Researcher: The binder covers a helix and neighbouring loops on a STAS/SEC14 domain-containing protein from an unclassified Dokdonia.

The target sequence is MSIRELKSLEEIETIYHLDIGSVTMFKNYLVTEFKEGVLLDTKNYQYLASLIKDHFEHLDTFGYISNRLNAYAVVPTALMNTEPFNIPKAKVAIVSYNETSKRSSIFESKFYPFKPEIFDNLPNAVAWVTSDELITNC

The starting 71-residue minibinder is NNMIEELFKEFKEIYFEFKDEAKKDEEAKRTLKALIRMFKALLKEFKDDLSEKEFDELMREMDKFEEELNN

In silico complex, binder last:
Amino acid sequence: MSIRELKSLEEIETIYHLDIGSVTMFKNYLVTEFKEGVLLDTKNYQYLASLIKDHFEHLDTFGYISNRLNAYAVVPTALMNTEPFNIPKAKVAIVSYNETSKRSSIFESKFYPFKPEIFDNLPNAVAWVTSDELITNC
Amino acid sequence: NNMIEELFKEFKEIYFEFKDEAKKDEEAKRTLKALIRMFKALLKEFKDDLSEKEFDELMREMDKFEEELNN
């Protein structure tokens, strides 16, 4: 399920259609929906990081949802070297729609200085990133 | 130790756990292909920590895994 199927256009602040895929910005969270076969690296992630900073730097915390509708690759150090958008302030969620994707996301998460929460449906990820629950560092 | 050796072992555990499902399920296949691409990118980032022989051997193994999924 895409975030645009779950949320009305009135709730969306901005949609970015990047070469790597779509990024939907809400008041206090964002949802990434990247294209099949993308290789996410430091270079193409840097532009997204600047957008996140512009939208969320004024907040104490924000949500980051990776909605894995398509299979794409992440260069592990693209997120290890931590951009201003996420690490101290972000609730990070990954939505995986099958067991293979879930297991791959667990492996991928070992490279991050934060611990994403993994969900099997988008509504639960949205509820979690917008909740008042404390962010756990692991 | 070699952090690369430990990561490669974990990668192989995932690959062999799901490779048979990937032959029946296109989503699982695409996911394993993405994981292979991720690990190739990892090897390239740590190339200076590997001998040329070790790097070439690991990349050949990754290419072999990818070819097996395409069959």
């Amino acid at each position: 399920m895409s975030i645009r199927e779950l949320k009305s256009l009135e709730e969306i602040e901005t949609i970015y259609h990047l070469d790597i895929g779509s990024v939907t910005m809400f008041k206090n969270y964002l949802v990434t929906e990247f294209k099949e076969g993308v290789l996410l690296d430091t270079k193409n992630y840097q532009y997204l990081a600047s957008l996140i900073k512009d939208h969320f730097e004024h907040l104490d915390t924000f949500g980051y949802i990776s909605n894995r509708l398509n299979a794409y690759a992440v260069v592990p150090t693209a997120l290890m070297n931590t951009e201003p958008f996420n690490i101290p302030k972000a609730k990070v969620a990954i939505v995986s729609y099958n067991e293979t994707s879930k297991r791959s996301s667990i492996f991928e998460s070992k490279f991050y200085p934060f611990k994403p929460e993994i969900f099997d449906n988008l509504p639960n990820a949205v509820a979690w990133v917008t909740s008042d629950e404390l962010i756990t560092n692991c | 130790n070699n952090m690369i050796e430990e990561l490669f072992k974990e990668f192989k555990e995932i690959y062999f756990e799901f490779k048979d499902e990937a032959k029946k399920d296109e989503e699982a296949k695409r996911t394993l292909k993405a994981l292979i691409r991720m690990f190739k990118a990892l090897l390239k980032e740590f190339k200076d920590d590997l001998s040329e022989k070790e790097f070439d051997e690991l990349m050949r193994e990754m290419d072999k895994f990818e070819e097996e999924l395409n069959n």

Modeller: Every structure and binding effect here is inferred by computation, not observed. The binder's first helix lies along the target helix bearing T100, R103, F107, K110 and F111. Its second also reaches the target loops around G37 and A71 to T77. Each candidate is compared with the parent, the best design so far.

Researcher: What do A34F and L42Q do together? In the binder's second helix, A34 touches target A71 and Y72, and L42 touches target P76 and F111.

Modeller: Predicted affinity falls. F34 adds target G37, while Q42 trades P76 for hydrogen bonds to target T77, which binder E45 lets go. Crowding or misplaced polarity could be responsible.

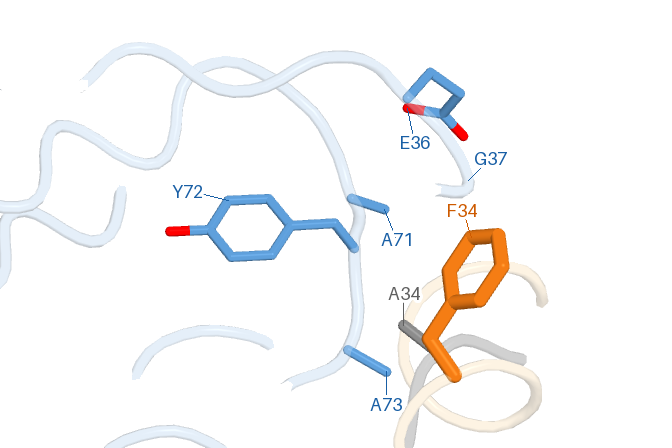
A34F beside target G37, A71 and Y72, with the old side chain gray, the new one orange and target residues blue. The close-ups each come from a single predicted structure, whose polar contacts are dashed; a bond that most other predictions lack is treated as absent in the text.

Researcher: And E21A, in the first helix? E21 only grazes target T100.

Modeller: Predicted affinity holds steady. Alanine makes no lasting contact, so the glutamate probably contributes little.

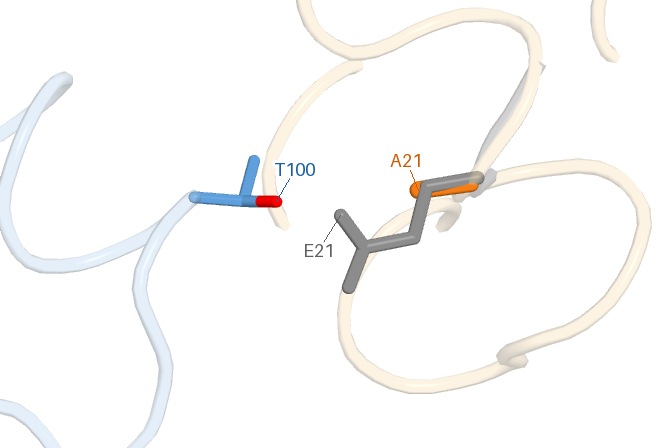
E21A near target T100.

Researcher: Take F18R with R30Q. F18 rests against target E99, T100 and R103, and R30 forms a salt bridge with target E36.

Modeller: The pair leaves predicted affinity about level. R18 hydrogen-bonds to T100 but leaves R103, which pairs with binder E17. Q30 touches E36 without the bridge. Gains and losses may cancel.

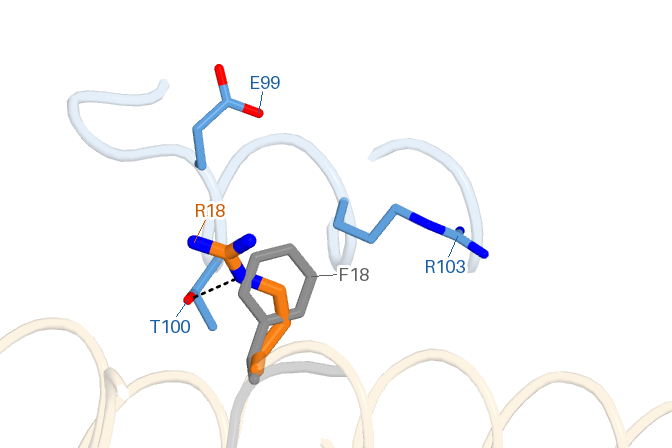
F18R with target E99, T100 and R103.

Researcher: What about E10Y with M38H? E10 lies against target F107 and forms a salt bridge with K110. M38 nestles among target P76, F107, E108 and F111.

Modeller: Predicted affinity falls sharply. No reliable bound arrangement emerges, so there are no new contacts to interpret, and neither substitution can be singled out.

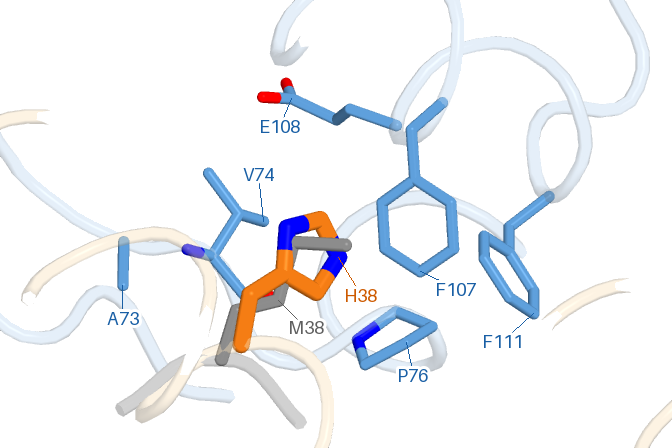
M38H among target P76, F107, E108 and F111.

Researcher: How does F11W fare? F11, in the first helix, just brushes target F107.

Modeller: There is little change in predicted affinity. The larger ring reaches F107, but binder L35 loses that contact and M38 loses target E108 and F111. The packing seems merely redistributed.

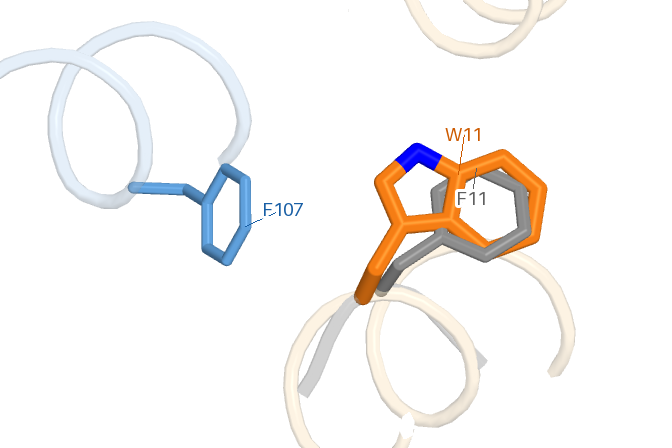
F11W beside target F107.

Researcher: And T31E? This second-helix threonine touches target T100 and S101.

Modeller: Predicted affinity rises, and this candidate becomes the parent. E31 keeps both contacts and adds target A71, although binder L32 leaves T100. The longer side chain may better span the gap between the target's helix and loop.

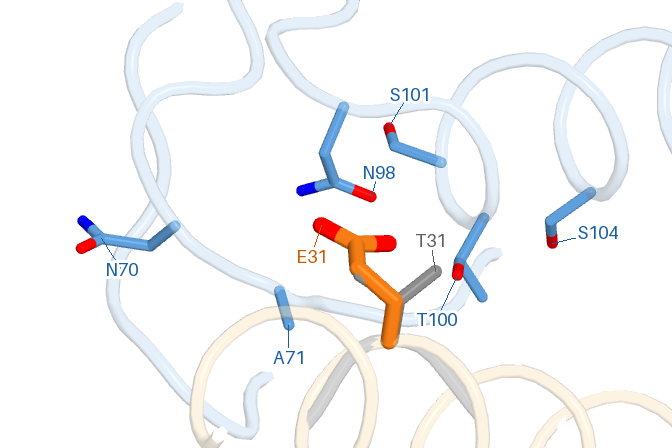
T31E among target A71, T100 and S101.

Researcher: What happens with E10V? In this parent, E10 forms salt bridges with target R103 and K110, and leans on F107.

Modeller: It brings a steep fall in predicted affinity. Valine retains only F107. Glutamate probably suits this spot because its carbon stem lies on the ring while its charge meets the basic residues.

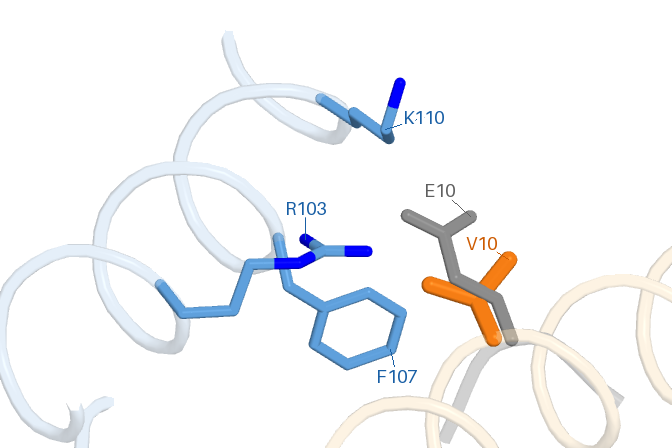
E10V with target R103, F107 and K110.

Researcher: Consider L7I with M38T. L7 contacts target F107 and F111, and M38 now contacts target F107 and E108.

Modeller: Predicted affinity falls. I7 keeps the same partners, while T38 exchanges its own for target P76 and a hydrogen bond to the V74 backbone. Both new side chains branch near the backbone and may fit the helices less well, but their effects aren't separated.

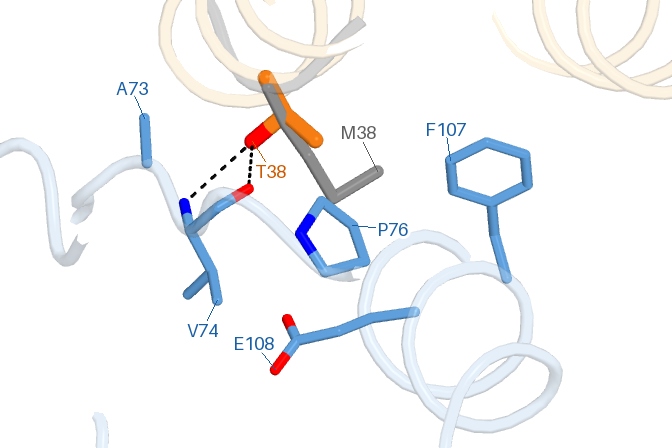
M38T near target V74, P76, F107 and E108.

Researcher: What about M38Q, at that same position, with R37M? Binder R37 touches target G37.

Modeller: Predicted affinity stays much the same. Q38 leaves F107 and E108 and also bonds to the V74 backbone, while M37 spreads across target G37, L39 and A73. Methionine at 38 seems replaceable, though the added loop packing could mask a cost.

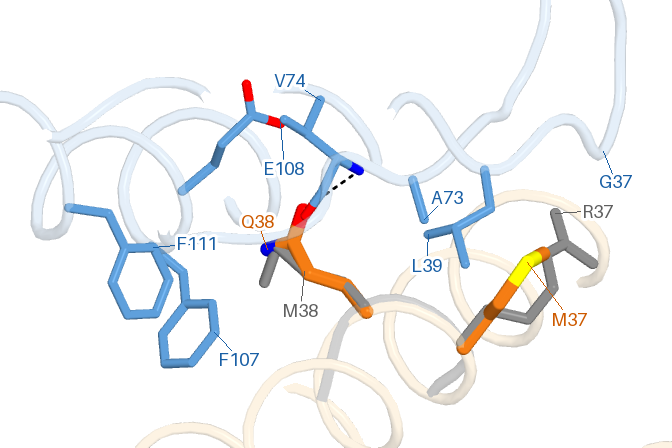
M38Q and R37M with target G37, L39, A73, V74 and F107.

Researcher: And R30M alone, at the salt bridge to target E36?

Modeller: Again, predicted affinity hardly moves. Methionine touches E36 without pairing charges. As with glutamine earlier, that suggests this bridge is dispensable.

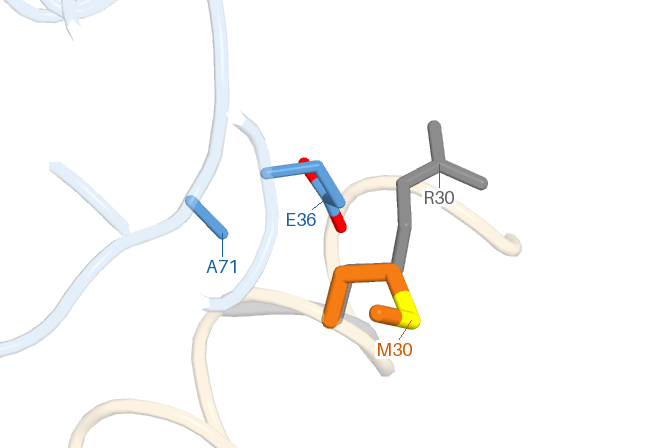
R30M near target E36 and A71.

Researcher: How about L42T, where leucine meets target P76 and F111?

Modeller: Predicted affinity is essentially unchanged. Threonine keeps F111 and loses P76, so a large hydrophobic residue seems unnecessary here.

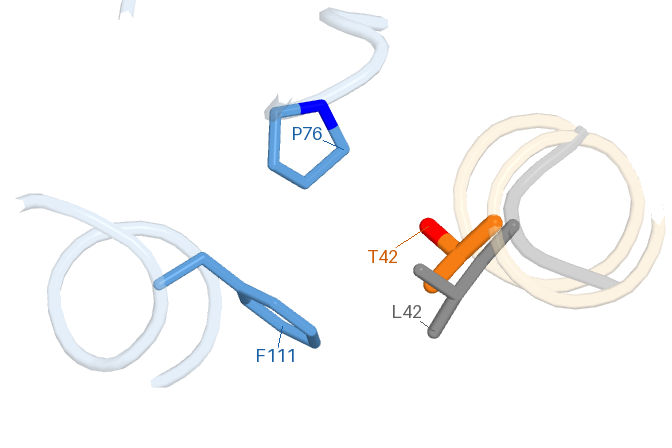
L42T beside target P76 and F111.

Researcher: Take F39E with E45K. Binder F39 touches target F107, while E45 touches target V75 and hydrogen-bonds to T77.

Modeller: Together they make no clear difference to predicted affinity. E39 scarcely reaches F107, and K45 keeps only V75. The lost contacts appear to be secondary.

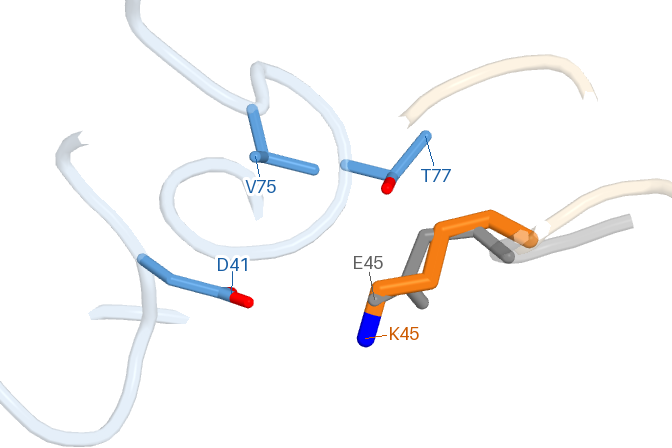
E45K near target D41, V75 and T77.

Researcher: What do I14Y and E31H do? I14 sits against target R103 and F107, and E31 against target A71, T100 and S101.

Modeller: Predicted affinity falls, although both keep their partners. Y14 adds a hydrogen bond to R103, and H31 reaches target S104. However, binder L7 and E10 lose packing against F107. Tyrosine may crowd them, or losing the charge at 31 may matter.

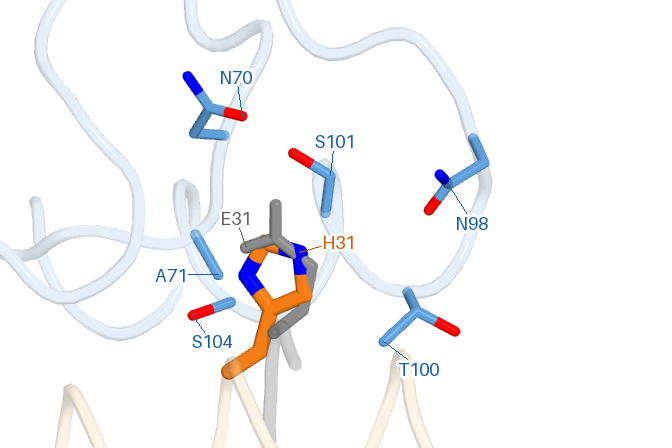
E31H among target A71, T100, S101 and S104.

Researcher: And E10Y with E27D? E10 has its bridges to target R103 and K110, while E27 only skims target N98.

Modeller: This candidate also falls in predicted affinity. Y10 lies on F107 and K110 and hydrogen-bonds to R103, but forms no salt bridge. D27 remains marginal. Given the valine result, the missing charge is the likelier cause.

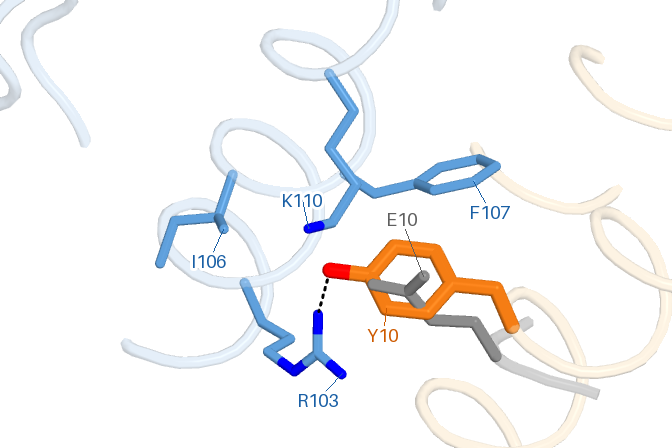
E10Y with target R103, F107 and K110.

Researcher: What about E31K alone, between target A71, T100 and S101?

Modeller: Predicted affinity falls. Lysine keeps those contacts and even hydrogen-bonds to the backbone of target R68 and N70, so the contacts don't explain it. A preference for negative charge would fit threonine, histidine and lysine all trailing glutamate, though E31 shows no salt bridge.

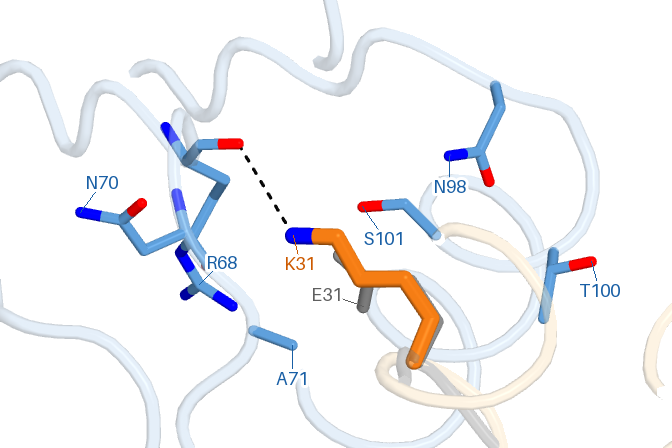
E31K among target R68, N70, A71, T100 and S101.

Researcher: Consider F18Q with A41I. F18 lies on target E99, T100 and R103, and A41 touches target V75.

Modeller: Predicted affinity rises, so both substitutions are kept. Q18 leaves R103 but hydrogen-bonds to T100's side chain and backbone. I41 extends across target L39, V75 and P76, plausibly filling a hydrophobic patch. Either could be responsible, and R18 also bonded to T100 without a net gain.

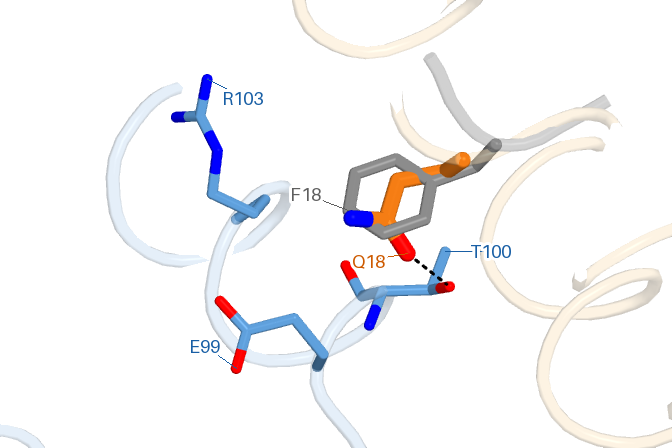
F18Q with target E99, T100 and R103.

Researcher: Which design is best overall?

Modeller: The one carrying F18Q, T31E and A41I. Its predicted affinity is far above the starting design's, and its interface is modelled with confidence.

Its sequence is NNMIEELFKEFKEIYFEQKDEAKKDEEAKRELKALIRMFKILLKEFKDDLSEKEFDELMREMDKFEEELNN

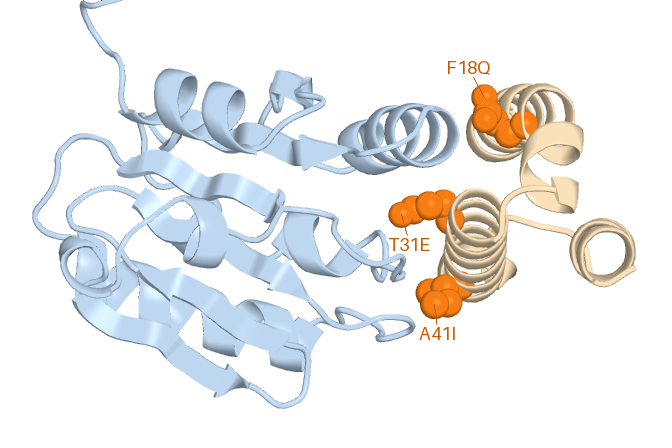
The final complex, with the target pale blue, the binder pale orange and the side chains that differ from the start as orange spheres.

Researcher: What does this target want from a binder?

Modeller: The predictions favor hydrophobic cover for target F107, supplied here by binder L7, I14, L35 and M38, with glutamate at 10 facing target K110 and R103. They favor glutamate at 31, between target A71, T100 and S101. As a pair, they favor glutamine at 18 for hydrogen bonding to target T100 and isoleucine at 41 for the target's L39, V75 and P76 patch.

Binder positions 11, 21, 30 and 42 tolerate some change, as do 37, 39 and 45 in the pairs tried. The predictions argue most clearly against losing the acid at 10 or putting lysine at 31. With less certainty, since these came in pairs, they disfavor bulky rings at 14 and 34, and histidine or threonine at 38.